# Refining a minibinder against CheW

An arginine stands out on one face of the bacterial chemotaxis protein CheW, a positive charge beside a stretch of valines, prolines and other hydrophobic side chains. This face is the target for a helical minibinder of 70 residues. All structures and binding changes here are computed from predicted interfaces, and none is measured.

Target sequence: MLKQFVVFQLEDELYGIDIHQVMRIEKMLPLTRVPNAPSFVIGVCNLRGSVVPVIDLKKRLALPSRQDENAKIIIVNAGKQVVGMTIDATVDVSSIESDEIEPSPALVTGIDAQFIQGVAKISNRLLIILDMERVLTVDQFNVLENMD

Starting binder: SKRERYRRAKAAFDAAALKLLFLQGQRLNALGISDGEEFVRIMKKVNDPELDRAKREAEEARQEYLEALQ

Here is the predicted structure of the unmutated complex.
Amino acid sequence: MLKQFVVFQLEDELYGIDIHQVMRIEKMLPLTRVPNAPSFVIGVCNLRGSVVPVIDLKKRLALPSRQDENAKIIIVNAGKQVVGMTIDATVDVSSIESDEIEPSPALVTGIDAQFIQGVAKISNRLLIILDMERVLTVDQFNVLENMD
Amino acid sequence: SKRERYRRAKAAFDAAALKLLFLQGQRLNALGISDGEEFVRIMKKVNDPELDRAKREAEEARQEYLEALQ
């Protein structure tokens, strides 16, 4: 079964998000800083008349976060939340057979396995497929805590 | 362990603070606030029982996180 992913870059590594969770990709928008938010929250922006939080995805994943004037914002809908996330560059949309996706968190160093749905190989590079609901934690943490 | 407590405290704060921000966004978007500076200025003035609970949870989680840093 083919699955489609929006492929983008953070630092020198490739990441993927299920295409059905991606709403759009924007150039950087004016951001307003929010006091007392987690450090990975850059601020909020006006997206088509609604205020949407924007996170620094590199900081969320505990990667080195360098300022990039050419960064873009990928807008995702994961569960009940619409969120923007900064990325270094868009690459493409890739189709990957589901049996080529390995659920091995031990293969990915430096990123907490809870954020990873799986990994795959494309064009001799590693693709790290993110679990966006876990990355965007609000409803997923509440569900996990209530599943006692 | 000390590292495990830190991880849990940080995750709990991140979750609670992000939940609060999403709830504030829902309330202010329903009021038609689309300007980010106005959003930030007004967000502390909007309250209801759900927001009050989320604010308390975020502050409690923040305190636990700060203690775990020590």

The binder lays its first helix along the site, with the following loop and second helix adding contacts. Each mutant is built from the best design so far and compared with it.

## Mutant 1

The variant with Leu18 to Phe, Leu21 to Gln and Val40 to Tyr loses much of its predicted affinity. No reliable pose emerges. Binder Leu21 originally rests on target Val34, Val41 and Pro53, a greasy patch that probably suits glutamine poorly, though the bulkier rings at 18 and 40 may also interfere.

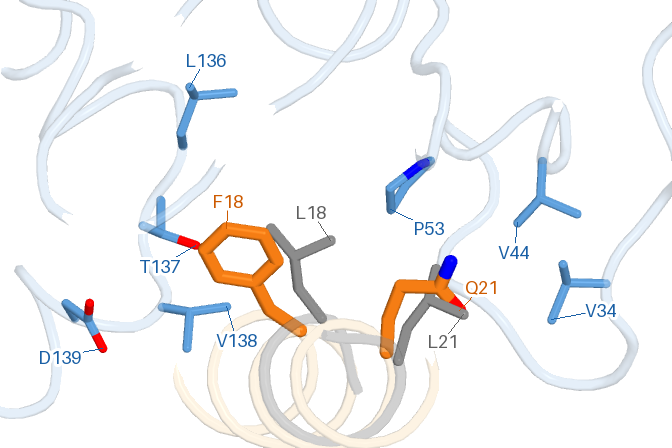
Leu18 to Phe and Leu21 to Gln, overlaid on the earlier pose near target Val34, Pro53 and Leu136, with old side chains gray, new ones orange and target residues blue. Throughout, dashed lines are the polar contacts of just the one model drawn; some don't hold up in repeat predictions, and the text doesn't count them.

## Mutant 2

With Asp14 to Thr and Gly36 to Ser, predicted binding comes out far weaker. The model cannot place this binder with confidence. Threonine lacks the charge that pairs binder Asp14 with target Arg60, a likelier cause than the small addition at 36.

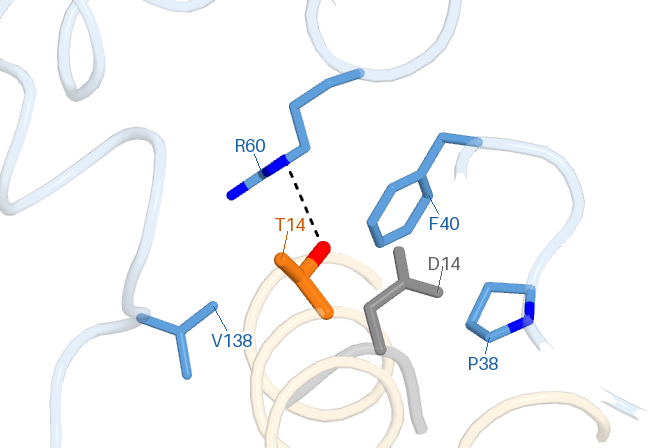
Asp14 to Thr, with target Phe40 and Arg60.

## Mutant 3

Consider Ala15 to Lys, Ala17 to Gly and Val40 to Gly, which together worsen modelled binding. The pose is uncertain. The glycines remove side chains that lie against target Pro38 (from 17) and Val34 and Pro35 (from 40), but no single replacement can be blamed.

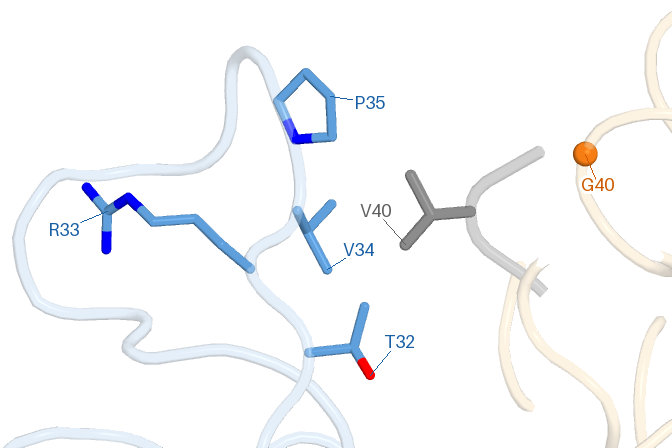
Val40 to Gly, overlaid on the earlier pose beside target Val34 and Pro35.

## Mutant 4

The variant carrying Arg8 to Lys, Asp14 to Glu and Asp52 to Gln gains predicted affinity and becomes the best design so far. Binder Glu14 preserves the salt bridge to target Arg60 and the contact with Phe40, while its longer chain also reaches Pro38. Elsewhere, binder Gln26 gains a hydrogen bond to target Gln81. Positions 8 and 52 make no lasting contact, so glutamate is the plausible, though unisolated, contributor.

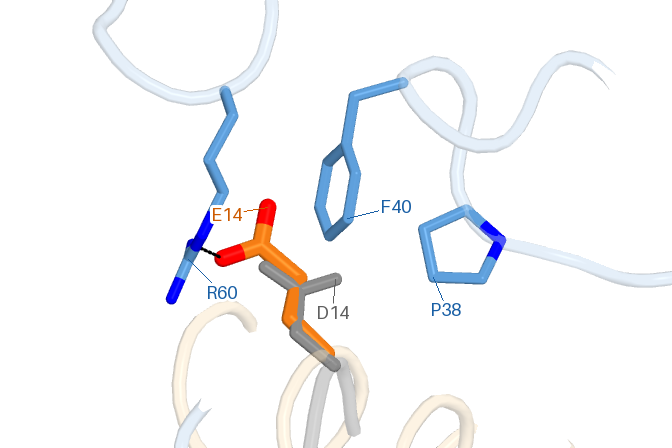
Asp14 to Glu, with target Pro38, Phe40 and Arg60.

## Mutant 5

With Phe13 to Trp, Lys19 to Met and Phe22 to Gln, computed binding falls sharply. No dependable pose remains. Binder Phe22 normally spreads across target Pro53, Gln81, Val83, Val138 and Phe141, and a polar amide is probably a poor cover for this mostly hydrophobic surface.

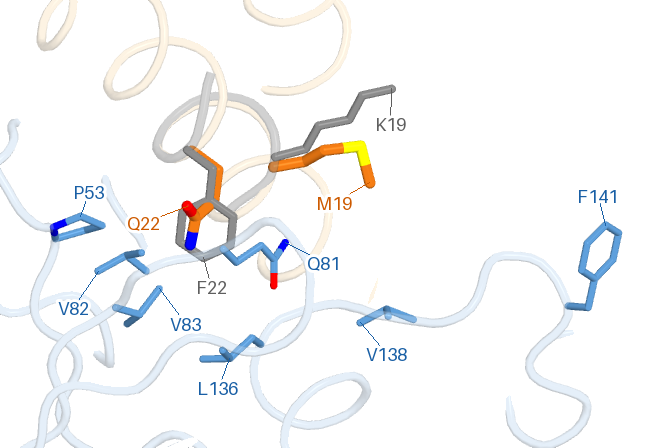
Phe22 to Gln and Lys19 to Met, with target Pro53, Val83 and Phe141.

## Mutant 6

Consider Glu14 to Arg, Asp35 to Phe and Arg62 to Asn, which greatly weaken predicted binding. The model settles on no convincing complex. Arginine at binder position 14 would face target Arg60 with a like charge, plausibly turning attraction into repulsion. The other two original residues only graze the target.

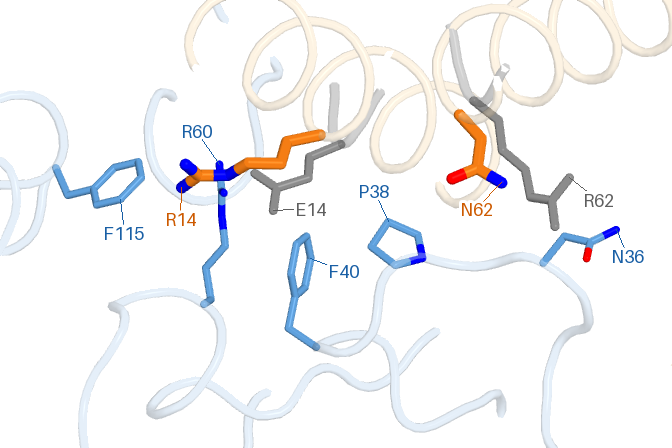
Glu14 to Arg and Arg62 to Asn, overlaid on the earlier pose near target Arg60 and Asn36.

## Mutant 7

The Lys19 to Glu, Phe22 to Met and Ser34 to Thr variant loses predicted affinity. Binder Thr34 keeps serine's contacts, but Met22 misses target Val138 and Phe141, and Glu19 also lets go of Phe141. The salt bridge to target Arg60 disappears too, suggesting that the first helix sits less snugly.

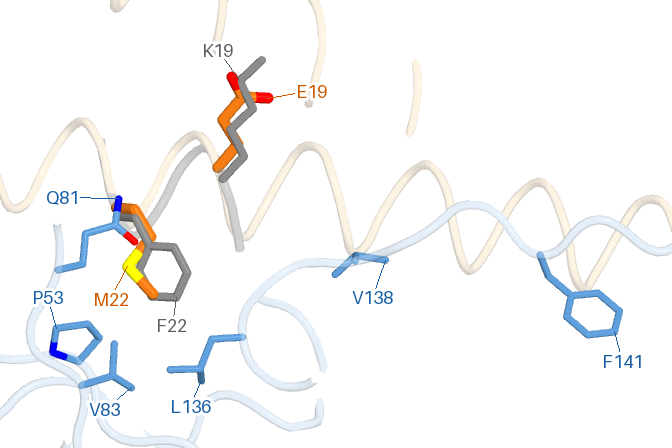
Phe22 to Met and Lys19 to Glu, with target Val83, Val138 and Phe141.

## Mutant 8

With Ser34 to Lys and Gly36 to Thr, modelled binding comes out stronger, and both replacements are carried forward. Binder Lys34 retains the backbone hydrogen bond to target Asn46. Where glycine hardly made contact, Thr36 hydrogen bonds to target Thr32 and nestles against Val44, Cys45, Asn46 and Val51. Filling this space probably outweighs losses elsewhere, including the bond to target Gln81.

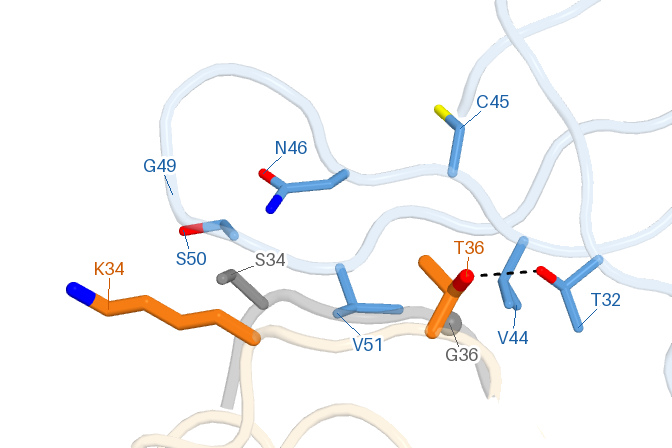
Gly36 to Thr and Ser34 to Lys, with target Thr32, Val44, Asn46 and Gly49.

## Mutant 9

Consider Leu21 to Ile and Phe39 to Leu, which make predicted binding much worse. The pose becomes unreliable although both replacements stay hydrophobic. Shape may matter: isoleucine branches closer to the backbone and could fit target Val41 and Pro53 badly, while the smaller Leu39 could fall short of target Val51.

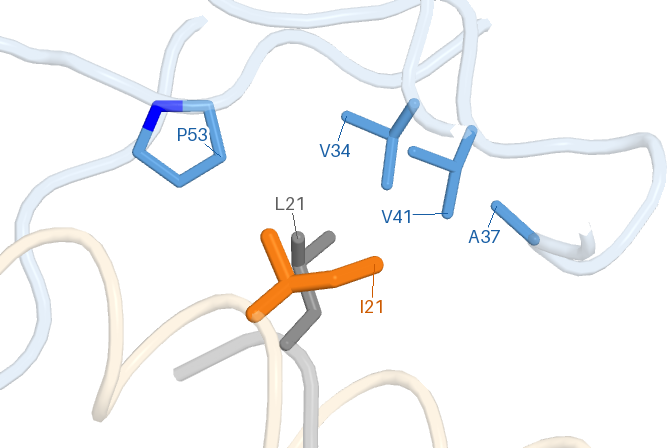
Leu21 to Ile, with target Val34, Val41 and Pro53.

## Mutant 10

The Leu21 to Glu and Glu37 to Asn variant suffers a large loss of predicted affinity. No trustworthy pose is found. Binder Glu37 only brushes target Thr32, so suspicion falls on position 21, where burying a charge against target Val41 and Pro53 should be costly.

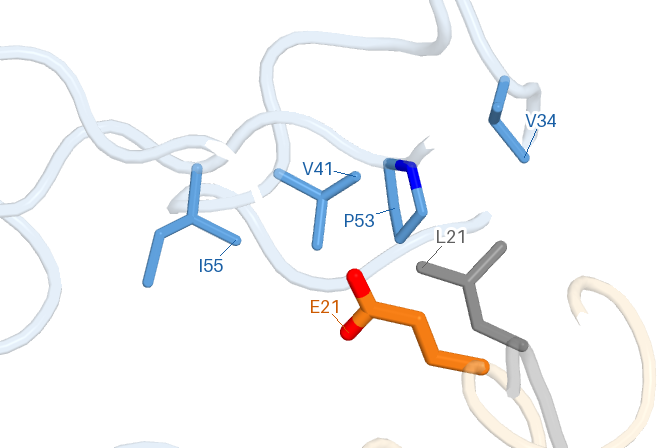
Leu21 to Glu, overlaid on the earlier pose near target Val41 and Pro53.

## Mutant 11

With Gly25 to Ser and Thr36 to Leu, computed binding comes out far weaker. Binder Ser25 newly touches target Pro53, and Leu36 keeps threonine's neighbors but gives up its hydrogen bond to target Thr32. Binder Lys19 loses target Phe141. These modest changes do not explain so large a drop.

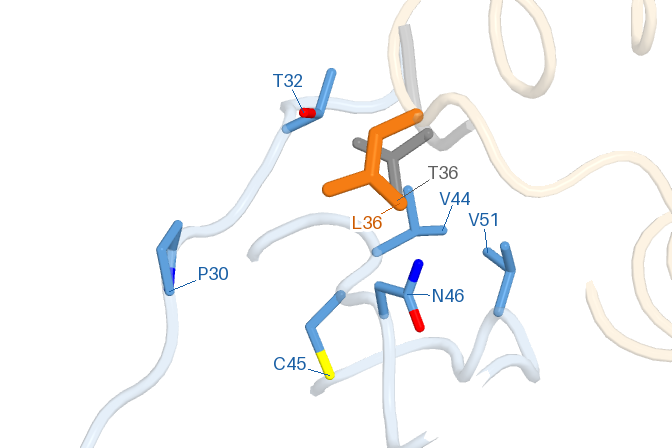
Thr36 to Leu, with target Thr32, Val44 and Val51.

## Mutant 12

Consider Ala15 to Leu, Phe22 to Asn and Lys44 to Tyr, which worsen predicted binding. Binder Leu15 extends to target Val138 and Asp139, while position 44 stays marginal. Asn22 hydrogen bonds to target Gln81 and the Val82 backbone but abandons Pro53, Val83 and Val138, and the Arg60 salt bridge is lost. The new polar bonds apparently cannot compensate.

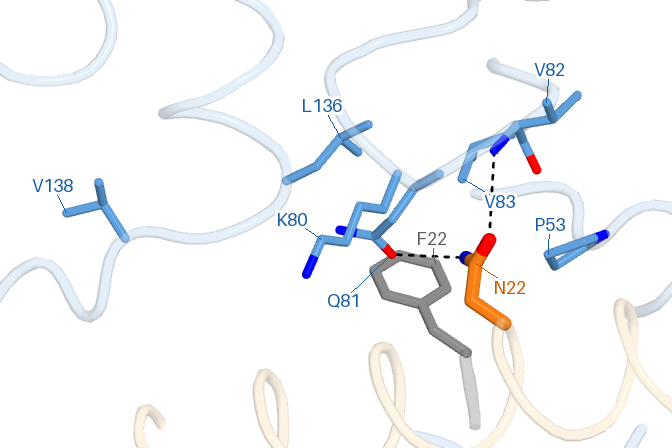
Phe22 to Asn, with target Gln81, Val82 and Val83.

## Mutant 13

The Asn29 to Trp and Lys34 to Trp variant loses predicted affinity heavily. Its placement is uncertain. Binder Asn29 normally hydrogen bonds to the backbone of target Val51, and Lys34 lies against target Gly49. Large indole rings may crowd this close approach.

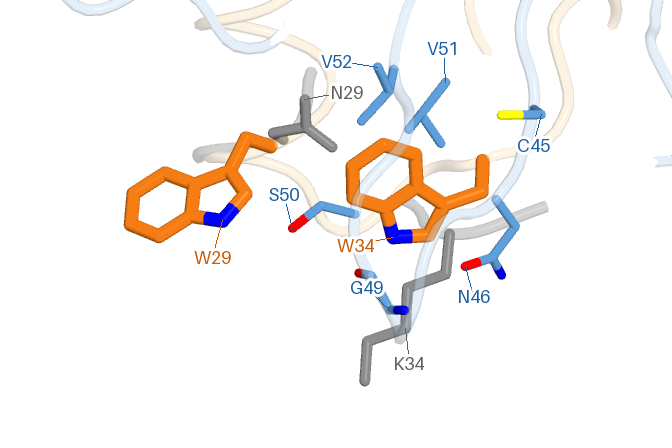
Lys34 to Trp and Asn29 to Trp, overlaid on the earlier pose near target Gly49 and Val51.

## Mutant 14

With Lys19 to Arg, Phe22 to Met and Gln26 to Asn, modelled binding comes out weaker. Binder Met22 picks up target Leu136 but loses Pro53 and Val138, while Arg19 and Asn26 hold no stable contacts. The bridge to target Arg60 breaks again, hinting that the ring at 22 helps seat the helix.

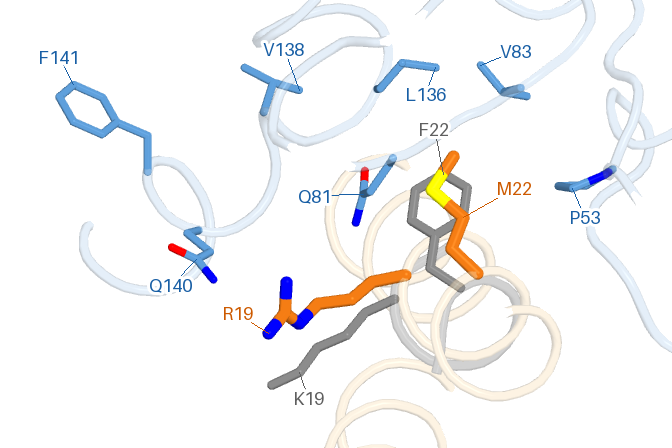
Phe22 to Met and Lys19 to Arg, with target Pro53, Leu136 and Phe141.

## Mutant 15

Consider Ala17 to Gly, Gly25 to Ser and Thr36 to Leu, which improve predicted binding and give a new best design so far. Binder Ser25 and Leu36 make the same contacts as in mutant 11, while Gly17 loosens the contact with target Pro38. The pose shifts, bringing binder Arg7 and Ala11 onto target Met147 and Lys8 onto target Leu144.

Only Gly17 separates this design from mutant 11, so it makes the difference here, perhaps by giving the helix room to resettle. Mutant 3 also carried it and fared worse, so the benefit seems to depend on the accompanying residues.

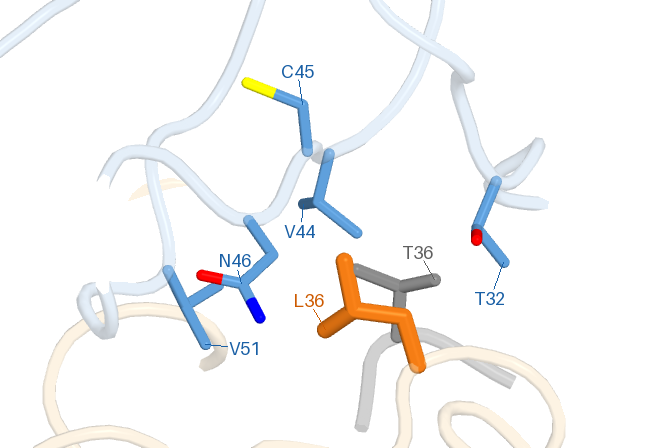
Thr36 to Leu, with target Thr32, Val44, Cys45, Asn46 and Val51.

## Mutant 16

The Ala11 to Gln and Lys55 to Glu variant roughly keeps its predicted affinity and is not carried forward. Binder Gln11 hydrogen bonds to target Asn142, but the packing on target Met147 and Leu144 is lost, apparently an even trade. Position 55 stays off the interface.

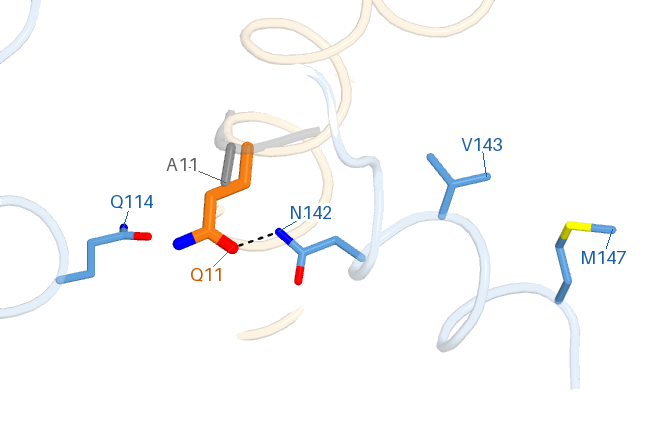
Ala11 to Gln, with target Asn142 and Met147.

## Mutant 17

With Glu4 to Tyr, Asn29 to Tyr and Arg62 to Gln, predicted binding comes out far weaker. No credible pose results. Removing binder Glu4 should ease repulsion from target Asp148, but Tyr29 may disrupt the bond to the target's Val51 backbone, and Gln62 may miss target Asn36.

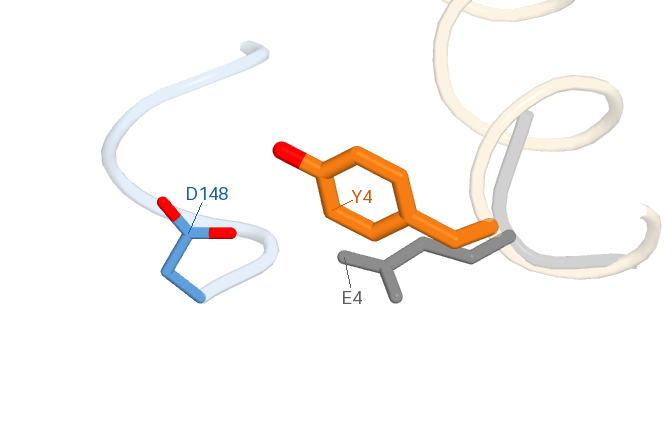
Glu4 to Tyr, overlaid on the earlier pose beside target Asp148.

## Mutant 18

Consider Ala15 to Asp, Leu18 to Phe and Leu36 to Asp, which sharply worsen computed binding. Binder Phe18 adds contacts with target Arg60 and Val138, while Asp15 loses target Gln140. Asp36 withdraws from target Val44, Cys45, Asn46 and Val51, probably because a charge suits that largely nonpolar spot poorly.

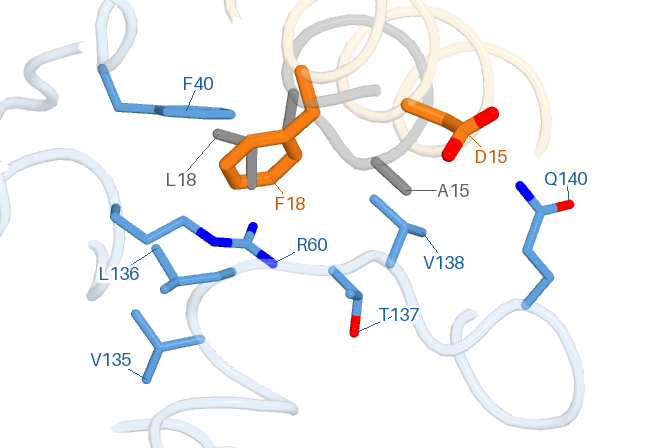
Leu18 to Phe and Ala15 to Asp, with target Phe40, Arg60, Val138 and Gln140.

## The final design

Mutant 15 is the best overall, with a confidently modelled interface and far stronger predicted binding than the starting design. It carries Lys8, Glu14, Gly17, Ser25, Lys34, Leu36 and Gln52.

Final binder: SKRERYRKAKAAFEAAGLKLLFLQSQRLNALGIKDLEEFVRIMKKVNDPELQRAKREAEEARQEYLEALQ

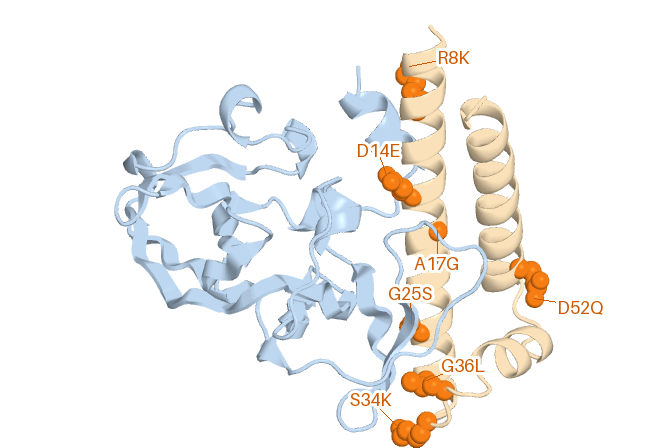
The final complex, target pale blue and binder pale orange, with side chains that differ from the start as orange spheres.

## What CheW wants from a binder

The predictions favor a hydrophobic center: binder Leu21 on target Val41 and Pro53, and Phe22 across target Pro53, Val83 and Val138. Around it, they favor an acid at binder position 14, preferably glutamate, facing target Arg60, and Asn29 bonding to the target's Val51 backbone. An uncharged side chain at 36, threonine or leucine depending on context, fills the space by target Val44 and Val51. With Ser25 and Leu36 present, glycine is preferred at 17, and the start of the first helix then reaches target Leu144 and Met147.

Most replacements are tested in groups, so the cautions are inferences. The predictions argue against polar residues at 21, losing the ring at 22, removing or reversing the charge at 14, bulky aromatics at 29, and an acid at 36.